Q: The target is a DUF4279 domain-containing protein from Olsenella sp. oral taxon 807.

Target sequence: MRPRANVRVLITGEGLDLDAITEALGVEPTYTRLGETYDDWEYTIPRAECASVSERLGTLRRALGDGAGRLAPALEGRDANVGVELSVHAVIGDEPDLTLTRGDLAFLGTLGAEFGIDPYPYYPDEADDLPPVGEGA

Starting minibinder: HRRAQRRWRRLLHRLLRNIQANGVRILSVEFFAAGGSVYPIDLDDENDKAGLDDYPRFSYRIRFEVPQ

The predicted pose of the binder on its target:
């Protein structure tokens, strides 16, 4: 069973200007929250089959395009954290390649992002329990 | 769960070496257990690595320095 992963940008911080983040990145968020202490801005590309996490990062990079370079200026002076995270669903032994290219690392650096992985392992006899590709996080 | 955790621990260690091999400095590695606890870990420390087997599931977060 091929592994499946989403990929998302998560921006958290105090007093975020959510519209400015949207304008900078050039994509509509899939989730936002204005909290009492912290605000959230999230853009999630849905789960897809992949052989590597680099494939999913490439999809995110293409979706943001030139927007990746505009994020840091849009957050300047704010106490914000940026993360890129994948939720990975895979049968044990069939996990995707985690190798990151220099291009992947440069992309994460442009965003000023931490890199996160949220693994969901399955035994081989649970392979039919992997969540479907597409809509749904 | 122990088999899955040992497998992902090995994959994470390989990823960290891959990042370092590209000249990128790793500032921290954190993992999140059920209940939201955050634990900084040193993958070269056998006690830290042994502790990973005690938790049913983790998420990992890696901070690294943008190359100068």
């Amino acid at each position: 069973m091929r592994p499946r992963a989403n990929v998302r940008v998560l921006i958290t911080g105090e007093g975020l200007d959510l519209d400015a983040i949207t304008e900078a990145l050039g994509v509509e968020p899939t989730y936002t929250r204005l909290g009492e202490t912290y605000d959230d801005w999230e853009y999630t590309i849905p789960r897809a089959e992949c052989a590597s996490v680099s494939e999913r990062l490439g999809t995110l990079r293409r979706a943001l395009g030139d927007g990746a370079g505009r994020l840091a200026p849009a957050l300047e002076g704010r106490d914000a954290n940026v993360g890129v995270e994948l939720s990975v669903h895979a049968v044990i032994g069939d996990e995707p390649d985690l190798t990151l290219t220099r291009g992947d690392l440069a992309f994460l650096g442009t965003l000023g992002a931490e890199f996160g992985i949220d693994p969901y392992p399955y035994y081989p006899d649970e392979a039919d329990d992997l969540p479907p590709v597409g809509e749904g996080a | 769960h122990r088999r899955a955790q040992r497998r992902w621990r090995r994959l994470l260690h390989r990823l960290l070496r891959n990042i370092q091999a590209n000249g990128v400095r790793i500032l921290s590695v954190e993992f999140f257990a059920a209940g939201g606890s955050v634990y900084p870990i040193d993958l070269d420390d056998e006690n830290d690595k042994a502790g990973l087997d005690d938790y049913p599931r983790f998420s990992y977060r890696i901070r690294f320095e943008v190359p100068q």

A: Every structure and binding outcome here comes from prediction, and none is measured.

Q: What does I62F do in the binder's third strand?

A: The mutant is a poorer predicted binder than the starting baseline. Phe62 keeps isoleucine's backbone hydrogen bond to target Phe115 and adds packing against it. However, binder Leu15 loses Phe115, and binder Arg61 loses its salt bridge to target Glu114, suggesting that the ring displaces its neighbors.

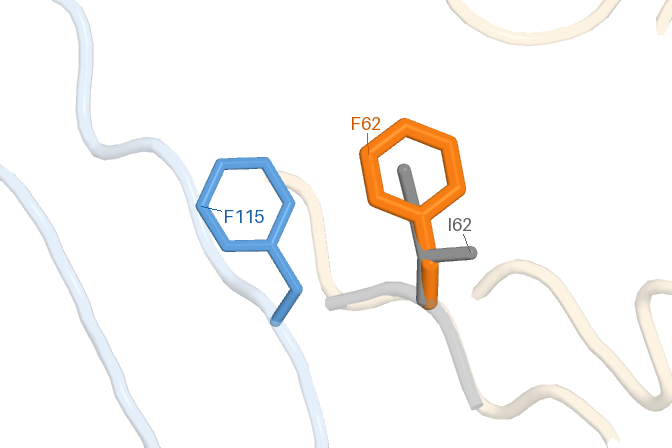
I62F beside target Phe115, with the old side chain gray, the new one orange and the target blue. These views use one predicted model apiece and draw its polar contacts as dashes; only those that persist from model to model count as bonds in the text.

Q: What about L12I, in the first helix?

A: It scores above the baseline and is carried forward. Leu12 has no consistent target contact, and Ile12 only grazes target Leu98 and Ile117. Its branching may suit this hydrophobic patch, though such light contact explains little.

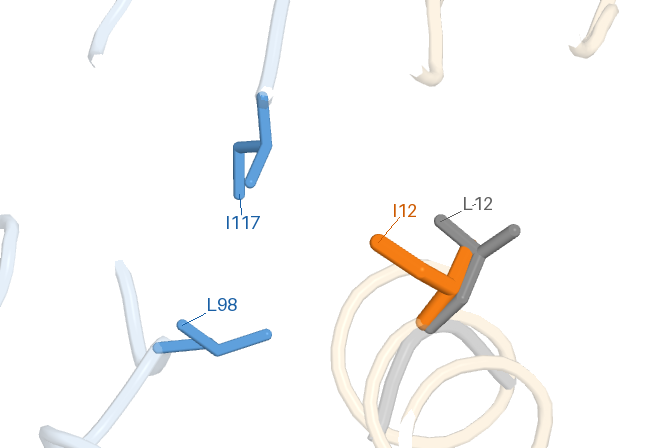
L12I with target Leu98 and Ile117.

Q: How does I62T fare?

A: The modelled interface deteriorates, so Ile62 stays. The backbone bond to target Phe115 survives, but binder Leu15 again loses that residue, and binder Phe58 replaces Tyr60 against target Pro119. Small, polar threonine may support the surrounding hydrophobic packing less well.

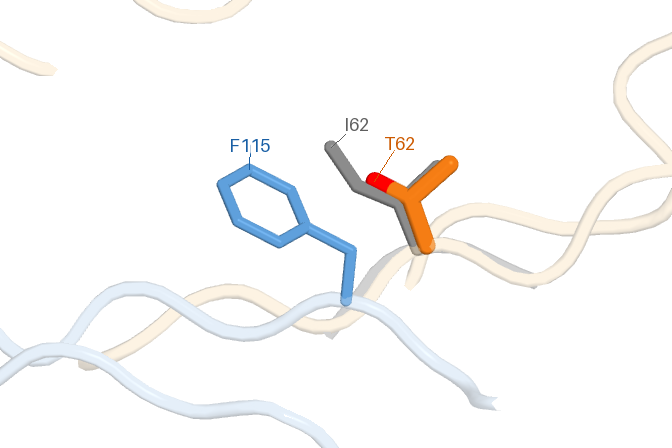
I62T with target Phe115.

Q: And N18F, farther along the binder's helix?

A: This mutant scores far below the baseline. Asn18 rests against target Thr99 and hydrogen-bonds to the backbone of target Leu100. Phenylalanine keeps the packing but cannot make that bond, and binder Val24 also loses target Leu105. The missing bond, perhaps compounded by bulk, seems to outweigh packing gained elsewhere.

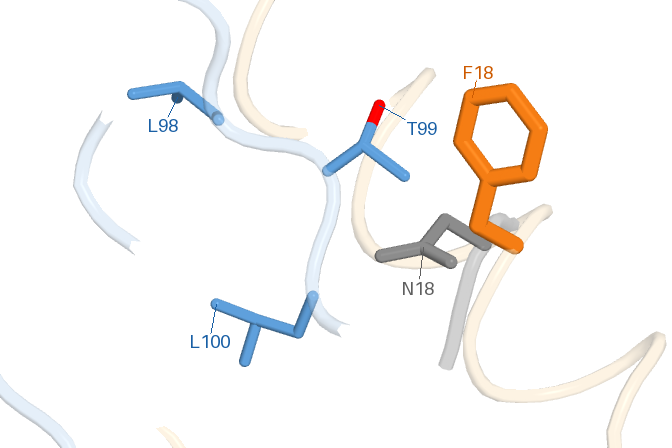
N18F with target Leu98, Thr99 and Leu100.

Q: What happens with S59R in the third strand?

A: It scores about level with the baseline, which keeps Ser59. Both side chains lie against target Asp118. Arginine brings a complementary charge but forms no salt bridge there in the model.

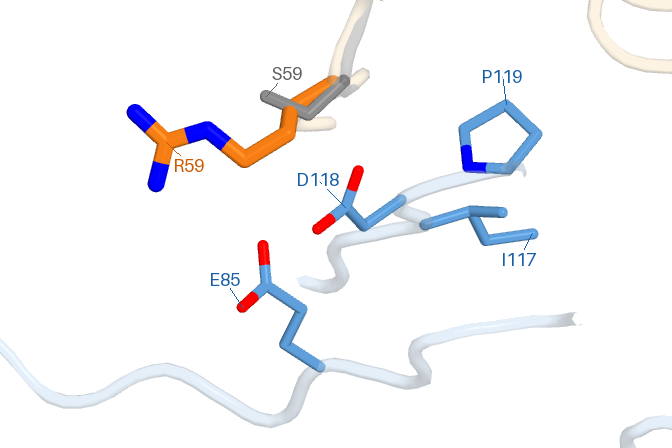
S59R with target Glu85, Ile117, Asp118 and Pro119.

Q: What if G35D and F64M come together?

A: The pair is computed to be favorable, and both join the baseline. Binder position 35, in a loop, has no stable target contact either way. In the strand, Phe64 touches target Leu105 and Leu108, while the more flexible Met64 keeps only Leu108. Binder Arg61 also trades its salt bridge with target Glu114 for one with Glu85. Neither substitution can be credited alone.

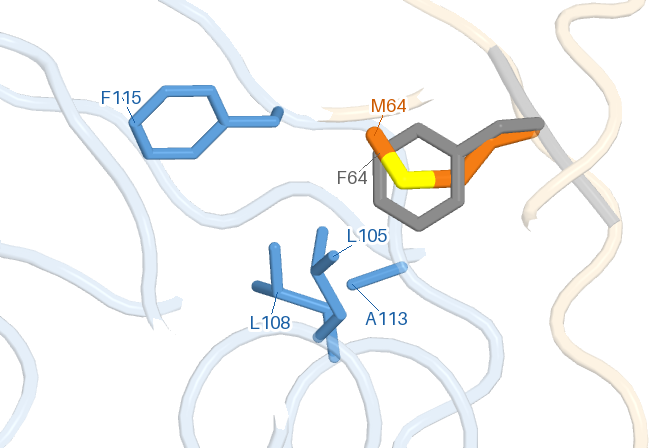
F64M with target Leu105, Leu108, Ala113 and Phe115.

Q: How about N18A with R63K?

A: That combination is a poorer predicted binder and is dropped. Ala18 gives up both the packing on target Thr99 and the bond to target Leu100. In the strand, Lys63 still touches target Glu114 but lacks arginine's salt bridge, despite keeping the charge. Either loss could be responsible.

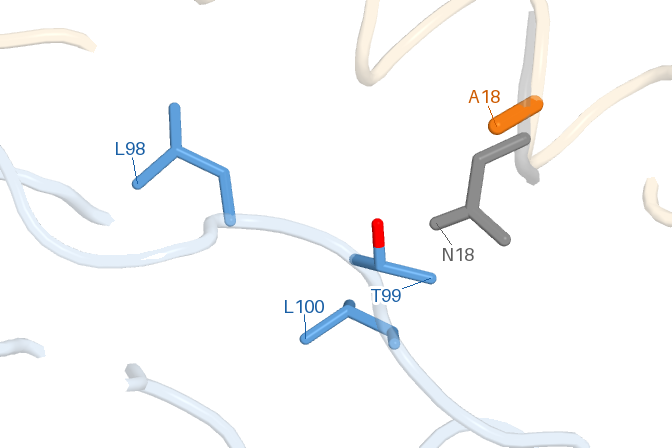
N18A with target Leu98, Thr99 and Leu100.

Q: What does I62W do?

A: It scores below the baseline. Trp62 retains the backbone bond and adds packing against target Phe115 and Ile117, yet binder Leu15 loses Phe115. Phenylalanine and threonine share that loss, which suggests that isoleucine's shape lets the binder's helix and strand settle on the target together.

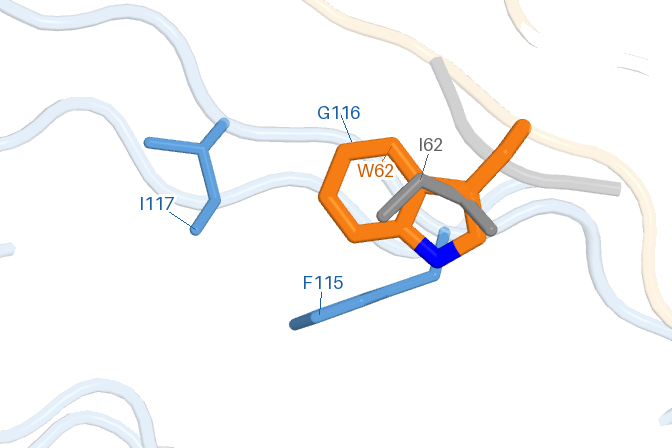
I62W with target Phe115, Gly116 and Ile117.

Q: And L11V, in the helix?

A: The substitution is computed to be unfavorable. Leu11 lies against target Glu95, whereas Val11 contacts target Leu98, and binder Ile12 gains packing on target Ile117. Valine's shorter reach and lower helix propensity may cost more than those contacts return.

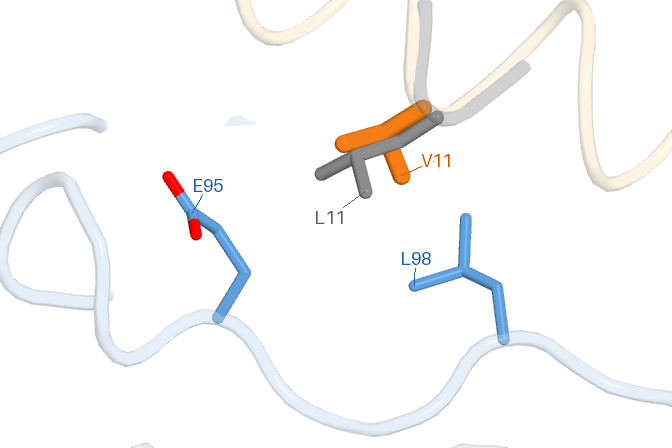
L11V with target Glu95 and Leu98.

Q: How does R63P compare?

A: The modelled interface deteriorates. Arg63 forms a salt bridge with target Glu114, which Pro63 hardly reaches. Proline also restricts the backbone and lacks an amide hydrogen, so it may disturb the strand as well as removing the charge.

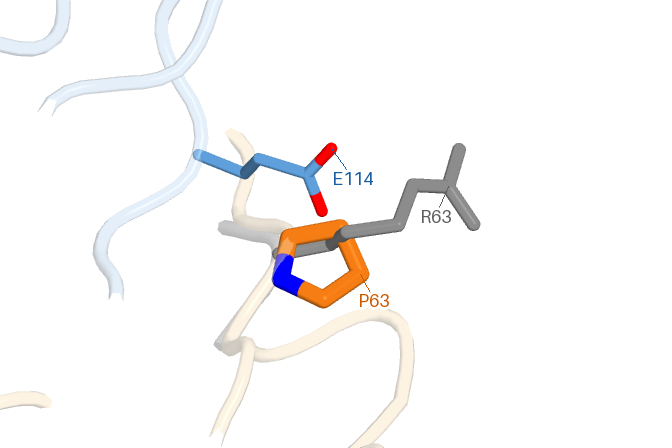
R63P with target Glu114.

Q: What comes of N18L?

A: This mutant is a poorer predicted binder. Leucine is close to asparagine in size and still touches target Thr99, but it cannot hydrogen-bond to target Leu100. Phenylalanine and alanine lack that bond too, pointing to the polar amide as the useful feature of Asn18.

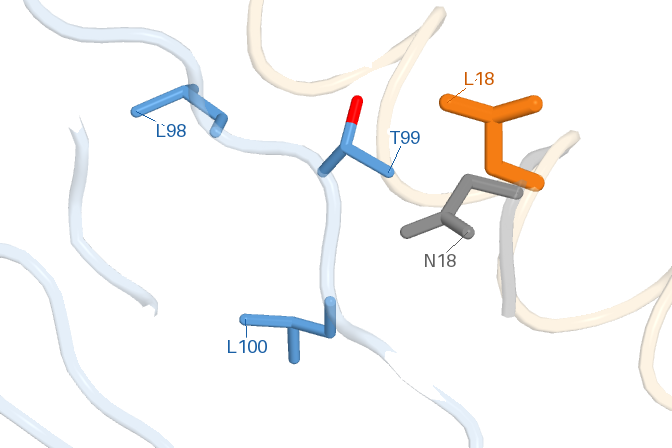
N18L with target Leu98, Thr99 and Leu100.

Q: What about W8M together with V66Y?

A: Together they score below the baseline. From the binder's helix, Trp8 spans target Val88, Glu95, Leu98, Ile117 and Pro119, of which Met8 keeps only Pro119. In the binder's loop, Tyr66 retains target Gly109, trades Leu105 for Leu108 and hydrogen-bonds to the backbone of Ala113. Losing the broad indole ring is a plausible cause, although the two effects are not separated.

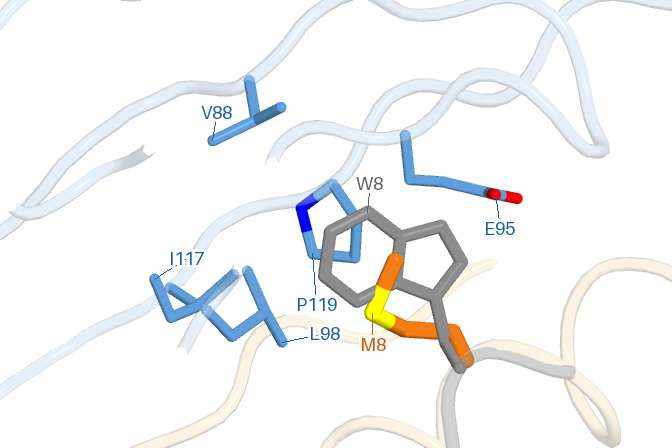
W8M with target Val88, Glu95, Leu98, Ile117 and Pro119.

Q: How does R7Q fare in the helix?

A: It is computed to be roughly neutral, and Arg7 stays. Arginine touches target Gly93 and forms a salt bridge with target Glu95. Glutamine still lies against Glu95 and hydrogen-bonds to it, while binder Leu11 gains target Leu98. A neutral polar partner appears sufficient here.

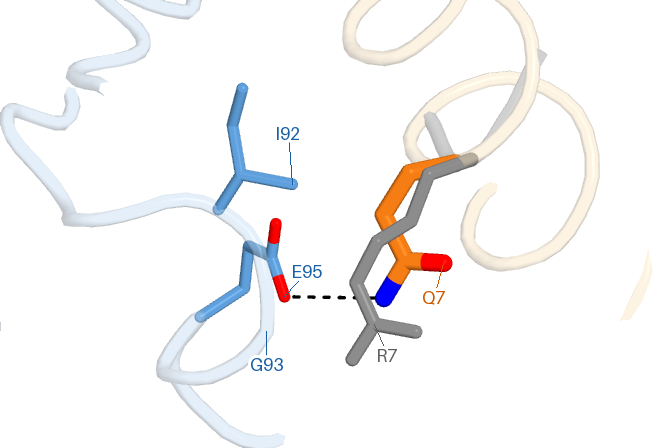
R7Q with target Ile92, Gly93 and Glu95.

Q: And I19Q combined with R63T?

A: The result is a far poorer predicted binder. In the helix, Ile19 meets target Leu105, whereas polar Gln19 only brushes target Thr99 and Leu100. Thr63 loses the salt bridge to target Glu114. Binder Asn18 also loses its packing and hydrogen bond, and binder Leu15 loses target Phe115. This wider disruption may explain the size of the drop, but it cannot be assigned to either substitution.

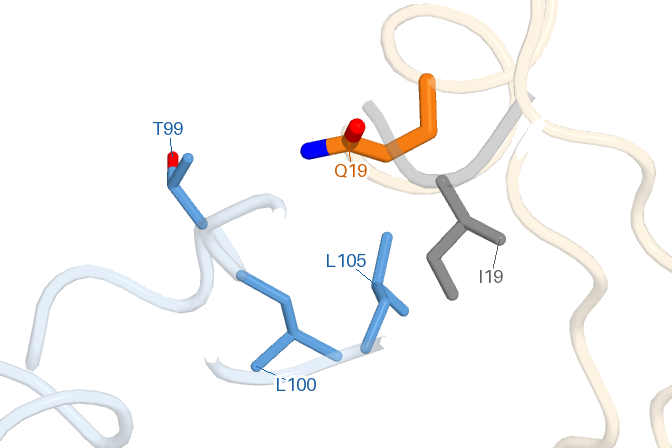
I19Q with target Thr99, Leu100 and Leu105.

Q: What does L43P do, in a binder loop?

A: It scores above the baseline and is kept. Neither Leu43 nor Pro43 has a persistent target contact, and binder Ile19 loses its packing on target Leu105, so the contacts do not explain the gain. Proline might stiffen the loop in a useful shape.

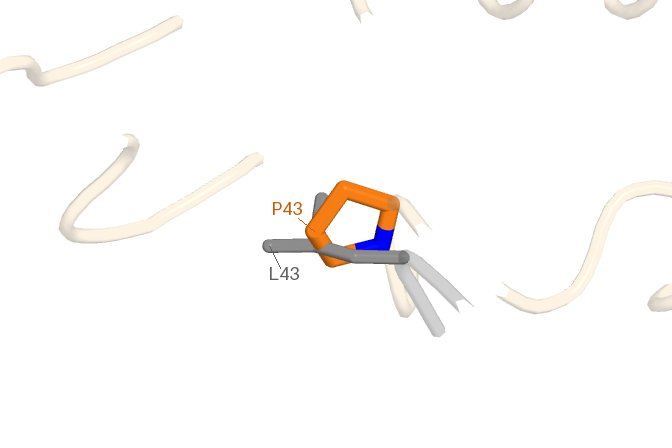
L43P, with no target residue near enough to be drawn.

Q: What about F58I, just before the third strand?

A: The modelled interface deteriorates, so Phe58 stays. Its ring rests against target Pro119 and Pro121, while Ile58 only skims Pro119. Binder Arg57 also loses its hydrogen bond to the backbone of target Pro119, though binder Ser59 gains one to target Asp118. Aromatic faces often stack well on proline, which may explain the preference.

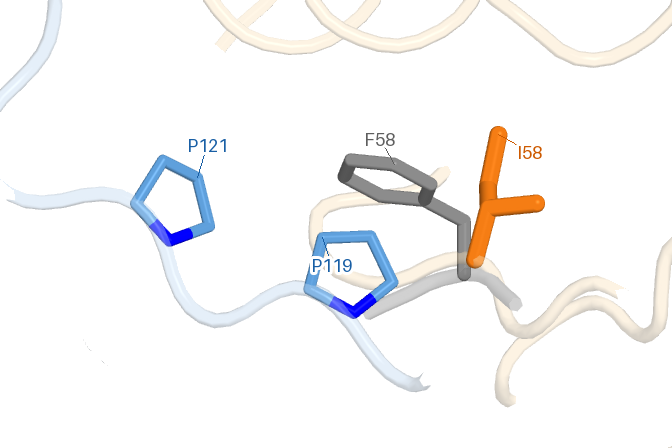
F58I with target Pro119 and Pro121.

Q: Which design ranks highest overall?

A: The one carrying L12I, G35D, L43P and F64M. It is a far better predicted binder than the start, and its interface is modelled with confidence.

Its sequence: HRRAQRRWRRLIHRLLRNIQANGVRILSVEFFAADGSVYPIDPDDENDKAGLDDYPRFSYRIRMEVPQ

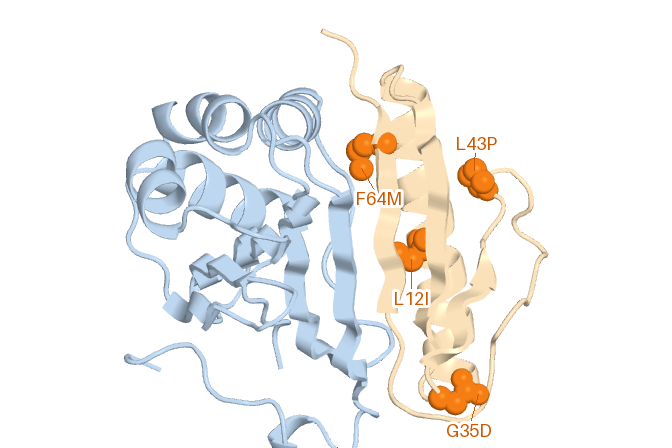
The whole final complex, with the target pale blue, the binder pale orange and side chains that differ from the start as orange spheres.

Q: What does this target want from a binder?

A: The predictions favor a helix covering its hydrophobic patch, beside a strand that pairs backbone to backbone, binder Tyr60 with target Ile117 and binder Ile62 with target Phe115.

On the binder's helix, they favor a broad aromatic at Trp8, though that evidence comes from a double mutant, and aliphatic side chains at Leu11, Ile12 and Leu15. Asn18 supplies an amide for the backbone of target Leu100, while position 7 accepts arginine or glutamine opposite target Glu95.

In and around the binder's strand, they favor an aromatic Phe58 against the target's prolines, a medium-sized hydrophobic Ile62, and Arg63 paired with target Glu114. Binder Met64, against target Leu108, is favored in company with Asp35, and Pro43 helps away from the interface.

The predictions argue against nonpolar replacements for binder Asn18, aromatics or threonine at 62, proline at 63, valine at 11 and isoleucine at 58. Extra packing at one position is a poor guide when neighboring contacts are lost along with it.